The target was a transcriptional regulator, or possibly one domain of it, with this sequence: MGLFSRLFGSSKDSEAKKEIEPIEHKGFLIYAESLQEGGQYRVAGRITKEVEGELKSHRFIRSDVLTSEADANELMVKKAQMFIDQMRGEIFS

The starting binder was an antibody Fv, numbered sequentially along each chain: VH: EVQLVQSGAEVKKPGSSVKVSCKASGYTFNDYIISWVRQAPGQGLEWMGVIIPILGKTNYAQKFQGRVTITADESTSTAYMELSSLRSEDTAVYYCARSEFDSPLVLAYWGQGTLVTVSS VL: NFMLTQPHSVSESPGKTVTISCTRSSGSIGDYDVQWYQQRPGSAPTTVIYENSKRPSGVPDRFSGSIDSSSNSASLTISGLKTEDEADYYCQSFDSSSAEAVFGGGTKLTVL

Here is the predicted structure of the unmutated complex.
């Protein structure tokens, strides 16, 4: 299992993760799902929005690695909110 | 090592267009955001816009909306900035910069700059 | 819309410490991270501080950044000044109302 699989998501989708309480930002839902890397956590998750009846999803992975999962998830939400703002919400293909 | 190499200086007449290239190397092109910033002679830095290459999505400064087009070509690892309807006040050095993957606002690596001179 | 105001110029002797301010005119300086760029004459800018206070690899620890919510400003502090620090310095943040990056007007640092 290499770094690329963790960064680009060999993760399977939403079935097993329904318990995450998202944070809403400007009509987007932010799921903080930081990745465990040994004794540390990489800032990661996903950003979703329903667009014209289709659920769009953006895989959000960042270079930040922290020792606390709670801290990594808090930072993920902050960085995701900033990213949505910076791109005027234009984050889906 | 990350490098951004820009096209050479250009002299343009008012009313024409210029297209500046920015060839990236040393990293996976589609993984990072490219920004464009200009600097008129003796003046400060002015943000023009940004592109997410893998999505083709852009965000332009309002001042340039309608005149600027930022594009990217993964096959050549090259970003482009085209500015139309040139005026003398568009005389500037134009920079590309690779933003951090994490944030479009952090301009971590800069090209060498491209002087565009607009004169009659 | 807001502006980032920097002093036009500052000067100080080698070995001393200088602080360059960057004041946000409206909204909170803490809403978005502040970056600082150094530009030597004839060269492209380089990043000396990002995310308020972090240094890229290769930037000496005599460069430090901070923010102060009470004055609504960011500061770049350079200690142990060297003649090679003579450059223009720009702060940069984000304007959420226009969705644009905003640069300060720049500060010319002279090391005498």

All structures and binding outcomes here were predicted by a computer model, and none was measured experimentally.

The first mutant combined heavy p.Asp31Leu in CDR-H1 with heavy p.Val50Ile in CDR-H2. Asp31 had no persistent target contact, while Val50 rested against target Met87. Predicted binding was reduced, so the starting design remained the reference, the best design so far. The mutant could not be placed reliably on the target, and neither mutation could be blamed individually.

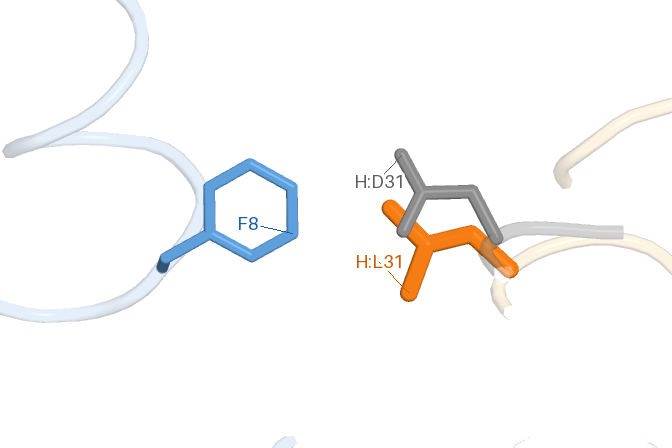
Heavy p.Asp31Leu is overlaid on the reference pose near target Phe8, with the old side chain gray, the new one orange and the target blue. Throughout, dashed lines are the polar contacts of just the one model drawn; the text follows the consensus of the predictions, so the two can differ.

Heavy p.Asn59Arg replaced a CDR-H2 residue that hydrogen-bonded to the target Gln86 backbone and to target Arg88, against which it also packed. The change was computed to be unfavorable. No dependable binding geometry emerged; plausibly, a long, positive side chain was poorly suited to lie beside another arginine.

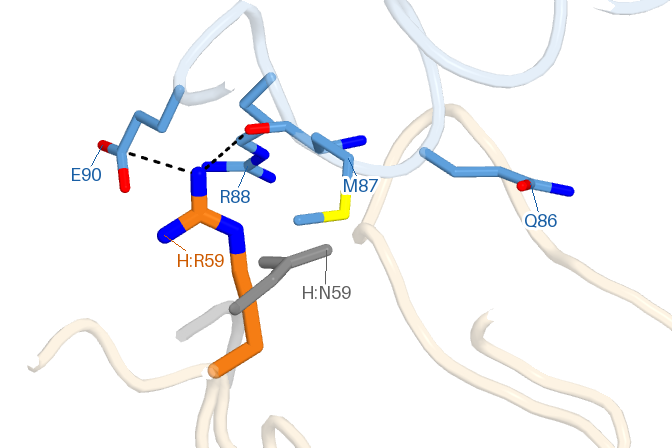
Heavy p.Asn59Arg is shown with target Gln86, Met87, Arg88 and Glu90.

Next, heavy p.Lys57Tyr in CDR-H2 accompanied heavy p.Pro104His in CDR-H3. Lys57 had formed a salt bridge with target Glu90, and Pro104 had touched target Phe83 and Gln86. The calculation disfavored the pair and left its placement uncertain. Losing either the charge pairing or proline's restraint on the loop could have contributed.

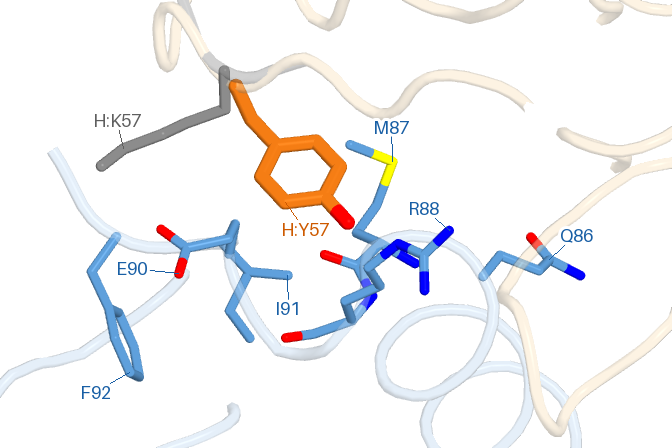
Heavy p.Lys57Tyr is superimposed on the reference pose near target Arg88, Glu90 and Ile91.

Heavy p.Ile52Phe in CDR-H2 was tried with heavy p.Phe101Tyr in CDR-H3. Ile52 had packed against target Phe83 and Met87, and Phe101 against target Ile61. Predicted binding was improved, and this mutant became the reference. In a shifted pose, Phe52 touched Met87 while Tyr101 met target His58 and Phe83. Heavy Val50 left Met87, heavy Asn59 lost its backbone hydrogen bond, and heavy Asp102 moved away from the like charge of target Asp64. Aromatic packing and reduced repulsion may have helped, but the mutations' effects were not separated.

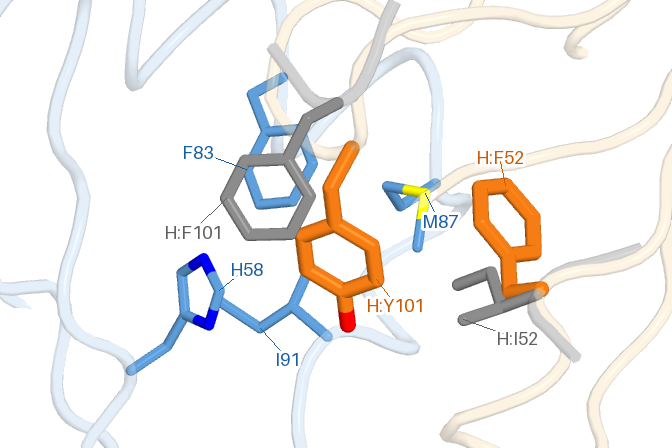
Heavy p.Phe101Tyr and p.Ile52Phe appear with target His58, Phe83, Met87 and Ile91, with the old binder overlaid on the new pose.

Heavy p.Asp102Glu in CDR-H3 came with light p.Asp33Ile in CDR-L1. Asp102 had hydrogen-bonded to target His58 and touched Phe60; Asp33 had made a salt bridge to target Lys79 and touched Met82. The combination was strongly disfavored by the calculation and was dropped. No trustworthy complex resulted. Removing an acidic partner of Lys79 was one possible cause, and lengthening the heavy-chain acid was another.

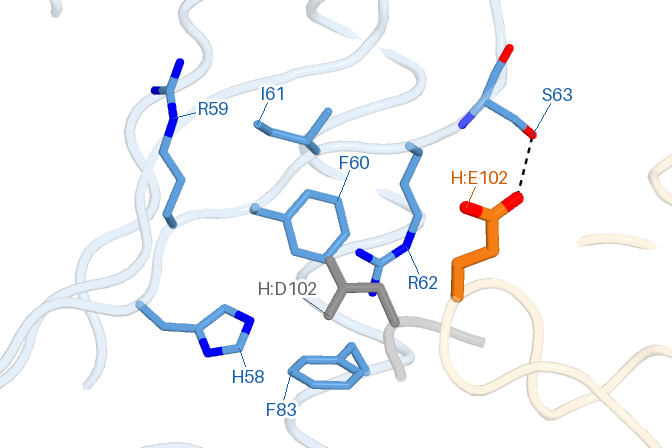
Heavy p.Asp102Glu is shown beside target His58 through Ser63 and Phe83.

Another mutant paired heavy p.Ile54Leu with heavy p.Asp102Gln. Ile54, in CDR-H2, had only grazed target Ser93, whereas Asp102 engaged target His58 and Phe60. This pair was computed to be favorable, and both mutations were carried forward. Leu54 had no lasting contact, and Gln102 kept the Phe60 packing. A neutral amide may have suited that aromatic neighborhood better than an acid, although an indirect contribution from Leu54 could not be excluded.

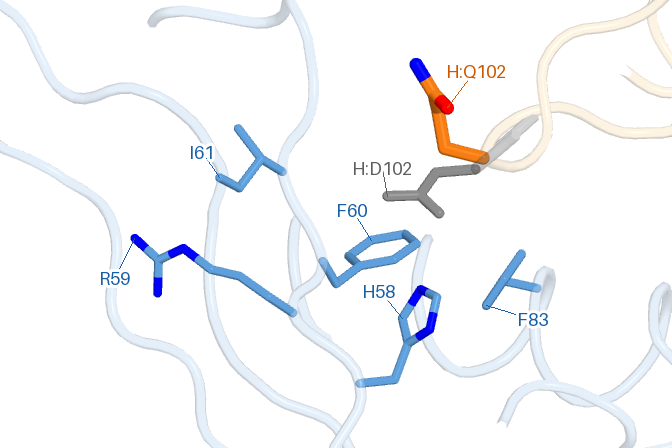
Heavy p.Asp102Gln is shown with target His58, Arg59, Phe60, Ile61 and Phe83.

Light p.Asp31Ser altered a CDR-L1 residue that just brushed target Met82. Predicted binding was essentially unchanged, and the reference stood. Serine made the same marginal contact, suggesting that the charge here mattered little.

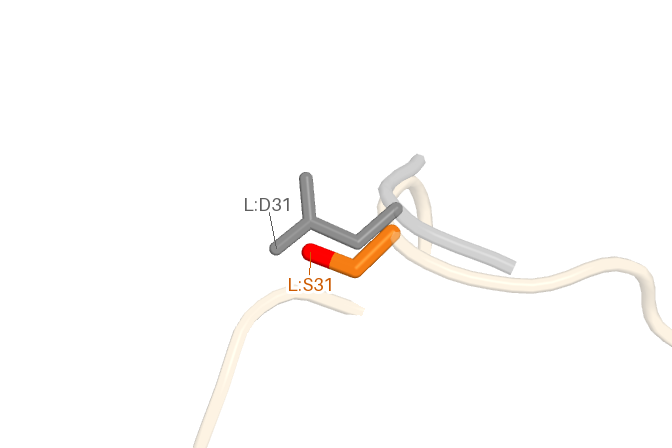
Light p.Asp31Ser is shown with no target residue close enough to draw.

In CDR-L3, light p.Ala99Gln extended a small side chain that lay against target Arg88. Predicted binding was reduced, so alanine stayed. Glutamine kept that packing and hydrogen-bonded to the target Asp85 backbone, while heavy Gln102 gained a hydrogen bond to target His58. These added contacts did not explain the result.

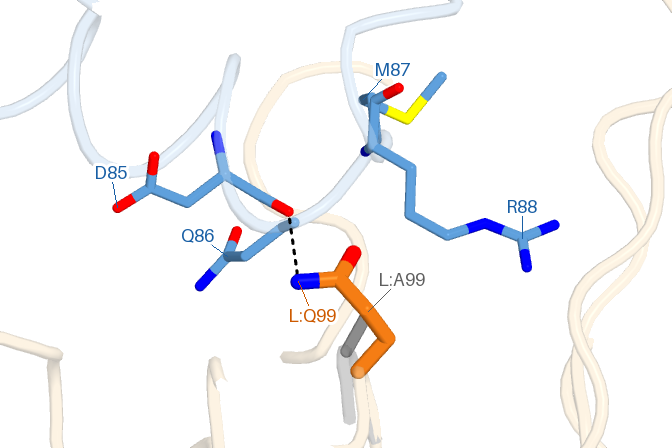
Light p.Ala99Gln appears beside target Asp85 through Arg88.

Light p.Tyr32Met replaced a CDR-L1 ring that packed against target Met82 and Asp85 and hydrogen-bonded to the latter. It was computed to be highly unfavorable and was discarded. The model found no convincing placement, perhaps because flexible methionine left Asp85 without its hydrogen-bond donor and offered no flat packing surface.

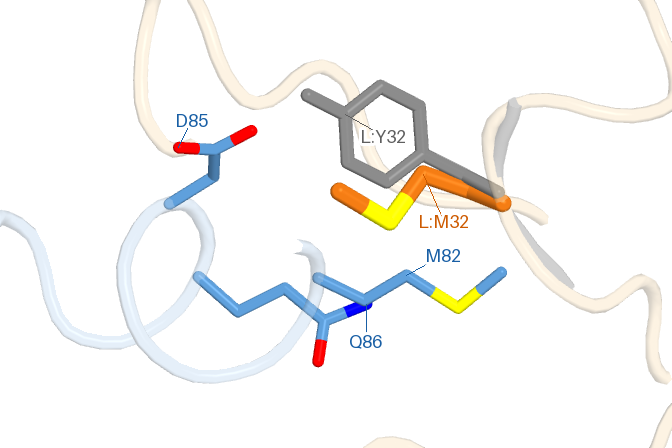
Light p.Tyr32Met is overlaid on the reference pose with target Met82, Asp85 and Gln86.

Light p.Asp31Trp was then combined with light p.Glu51Gln in CDR-L2. Asp31 had scarcely reached target Met82; Glu51 had formed salt bridges with target Arg62 and Lys79, while lying near target Asp64. Predicted binding was greatly reduced, and neither mutation was kept. The bound arrangement was uncertain. Neutralizing the partner of these basic residues was a likely cost, though tryptophan's bulk might also have interfered.

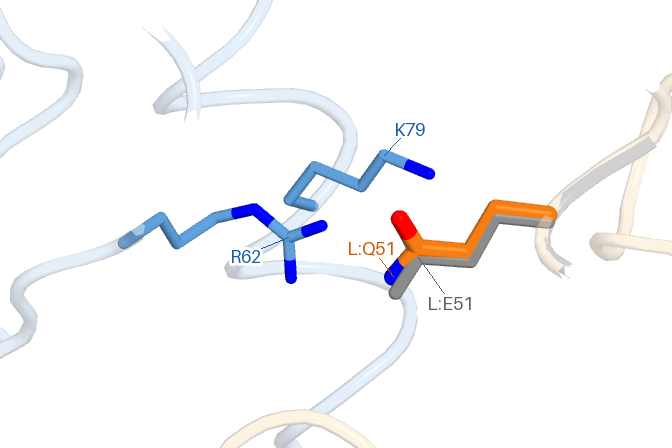
Light p.Glu51Gln is superimposed on the reference pose beside target Arg62 and Lys79.

Light p.Tyr32Met was also tried with light p.Phe94His in CDR-L3. Tyr32 had engaged target Met82 and Asp85, and Phe94 had rested on target Asp85 and Gln86. The pair was computed to be roughly neutral and was not adopted. The binder shifted, bringing Met32 against target Gln81, while His94 touched Met82, Asp85 and Gln86 and hydrogen-bonded to Asp85. CDR-H2 gained packing around target Gln86 and Met87, but other contacts disappeared, including the light Asp33 salt bridge. Histidine apparently compensated for the missing tyrosine, possibly by giving Asp85 another donor.

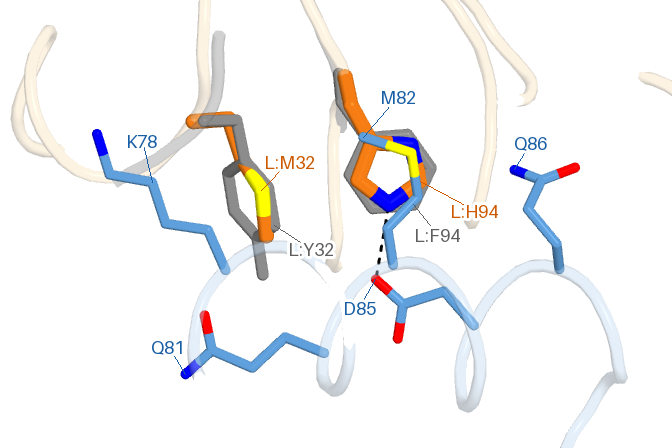
Light p.Phe94His and p.Tyr32Met appear with target Gln81, Met82, Asp85 and Gln86, with the old binder overlaid on the new pose.

Light p.Asp31Leu put a hydrophobic residue where aspartate had skimmed target Met82. The calculation showed no clear preference, leaving the reference in place. Leucine also made only glancing contact, probably too peripheral to reward hydrophobicity.

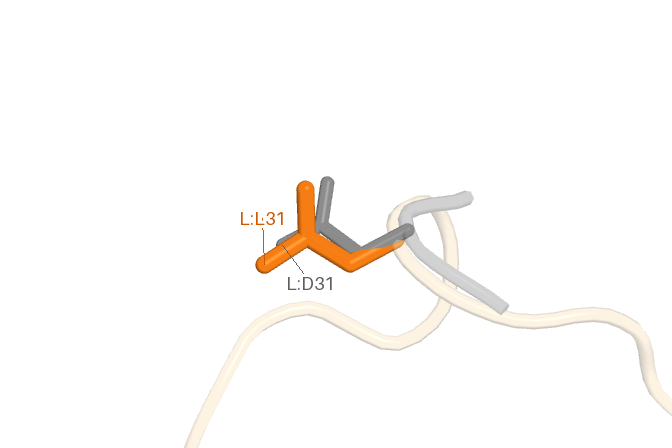
Light p.Asp31Leu is shown without target residues, as none lies near enough.

Heavy p.Phe52Ile restored the starting residue where phenylalanine touched target Met87. The reversion was favored by the calculation and became the reference. Ile52 kept that contact, heavy Ile33 also reached Met87, and heavy Tyr101 regained packing against target His58 and Phe83. The smaller side chain may have let its neighbors settle closer, implying that Phe52 had been a passenger in the earlier improvement.

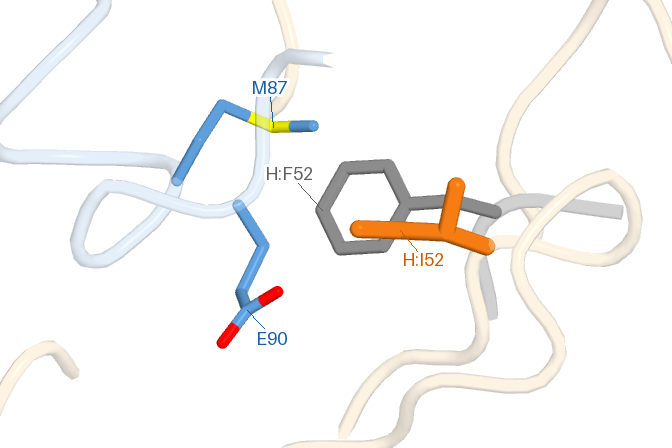
Heavy p.Phe52Ile is shown with target Met87 and Glu90.

Light p.Asp31Asn and light p.Glu51Leu together changed the residue at the fringe of target Met82 and the acid bridging target Arg62 and Lys79. The calculation strongly disfavored this mutant, and it was set aside. Its position on the target was unresolved. Since single mutations at light 31 had been tolerated, losing the Glu51 charge was the likelier cause, though it was never tested alone.

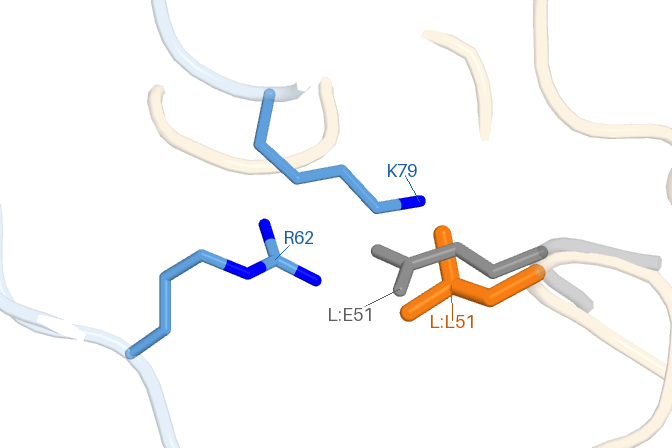
Light p.Glu51Leu is overlaid on the reference pose near target Arg62 and Lys79.

Heavy p.Ile52Leu moved the branch point of a side chain resting on target Met87. Predicted binding was reduced, and isoleucine was retained. Leucine still touched Met87, and heavy Lys57 gained a salt bridge to target Glu90. However, heavy Gln102 lost its hydrogen bonds to target His58 and the Arg59 backbone, along with its Phe83 packing. Shape at heavy 52 thus seemed to influence how CDR-H3 was seated.

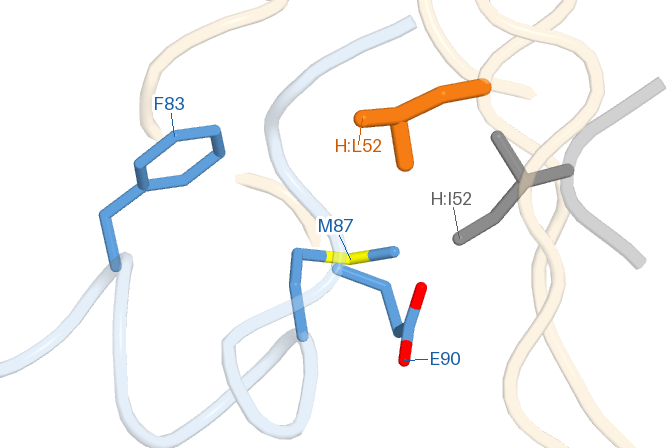
Heavy p.Ile52Leu appears with target Phe83, Met87 and Glu90.

Light p.Ala99Glu introduced an acid where alanine touched target Arg88. Predicted binding was improved, and the mutation was kept. Glutamate preserved the packing and added a salt bridge to Arg88. Because similarly sized glutamine had been disfavored, charge was the probable source of the gain.

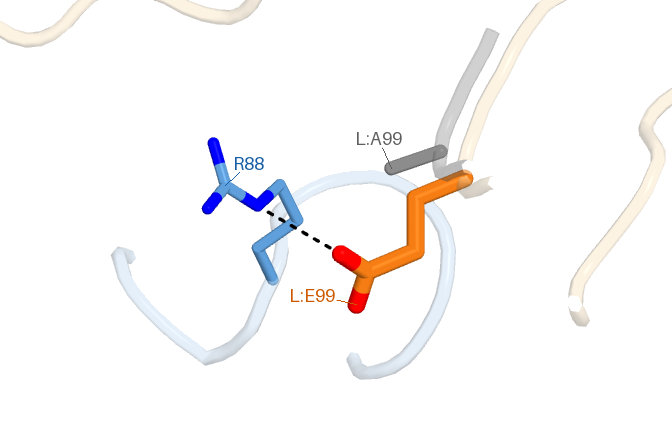
Light p.Ala99Glu is shown beside target Arg88.

The best design overall carried heavy p.Ile54Leu, p.Phe101Tyr and p.Asp102Gln, plus light p.Ala99Glu. Its predicted binding was greatly improved over the start, and its interface was modelled with confidence.

Its sequence was: VH: EVQLVQSGAEVKKPGSSVKVSCKASGYTFNDYIISWVRQAPGQGLEWMGVIIPLLGKTNYAQKFQGRVTITADESTSTAYMELSSLRSEDTAVYYCARSEYQSPLVLAYWGQGTLVTVSS VL: NFMLTQPHSVSESPGKTVTISCTRSSGSIGDYDVQWYQQRPGSAPTTVIYENSKRPSGVPDRFSGSIDSSSNSASLTISGLKTEDEADYYCQSFDSSSEEAVFGGGTKLTVL

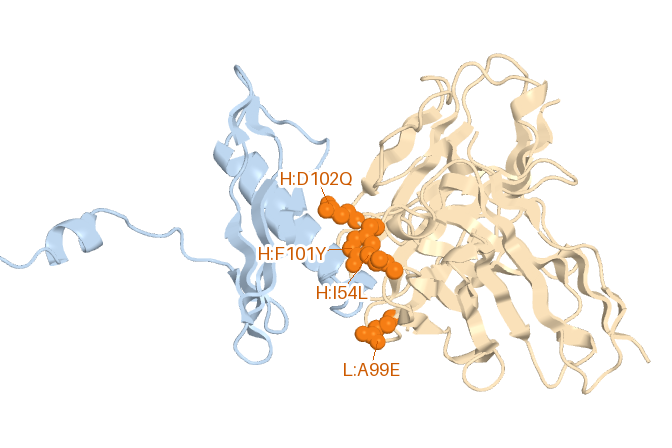
The whole final complex is shown with the target pale blue, the binder pale orange and the side chains that differ from the start as orange spheres.

Against this target, the predictions favored acids facing basic residues: light Glu99 at target Arg88, light Glu51 at target Arg62 and Lys79, and light Asp33 at Lys79. Only Glu99 was tested in isolation. Along the target helix, they favored ring packing from light Tyr32 and Phe94, with a hydrogen-bond donor for target Asp85.

On the heavy chain, the predictions preferred beta-branched Ile52 to leucine or phenylalanine at target Met87. Aromatic Tyr101 and neutral, polar Gln102 covered the target's His58, Phe60 and Phe83 patch, although each arrived in a paired change. Heavy Asn59 supplied an amide for target Arg88, while heavy Lys57 and Pro104 lay against target Glu90 and Gln86, respectively.

The calculations argued against placing arginine beside target Arg88, removing the light chain's salt-bridging acids, or leaving target Asp85 without a donor. Light 31 tolerated serine or leucine but offered no predicted gain.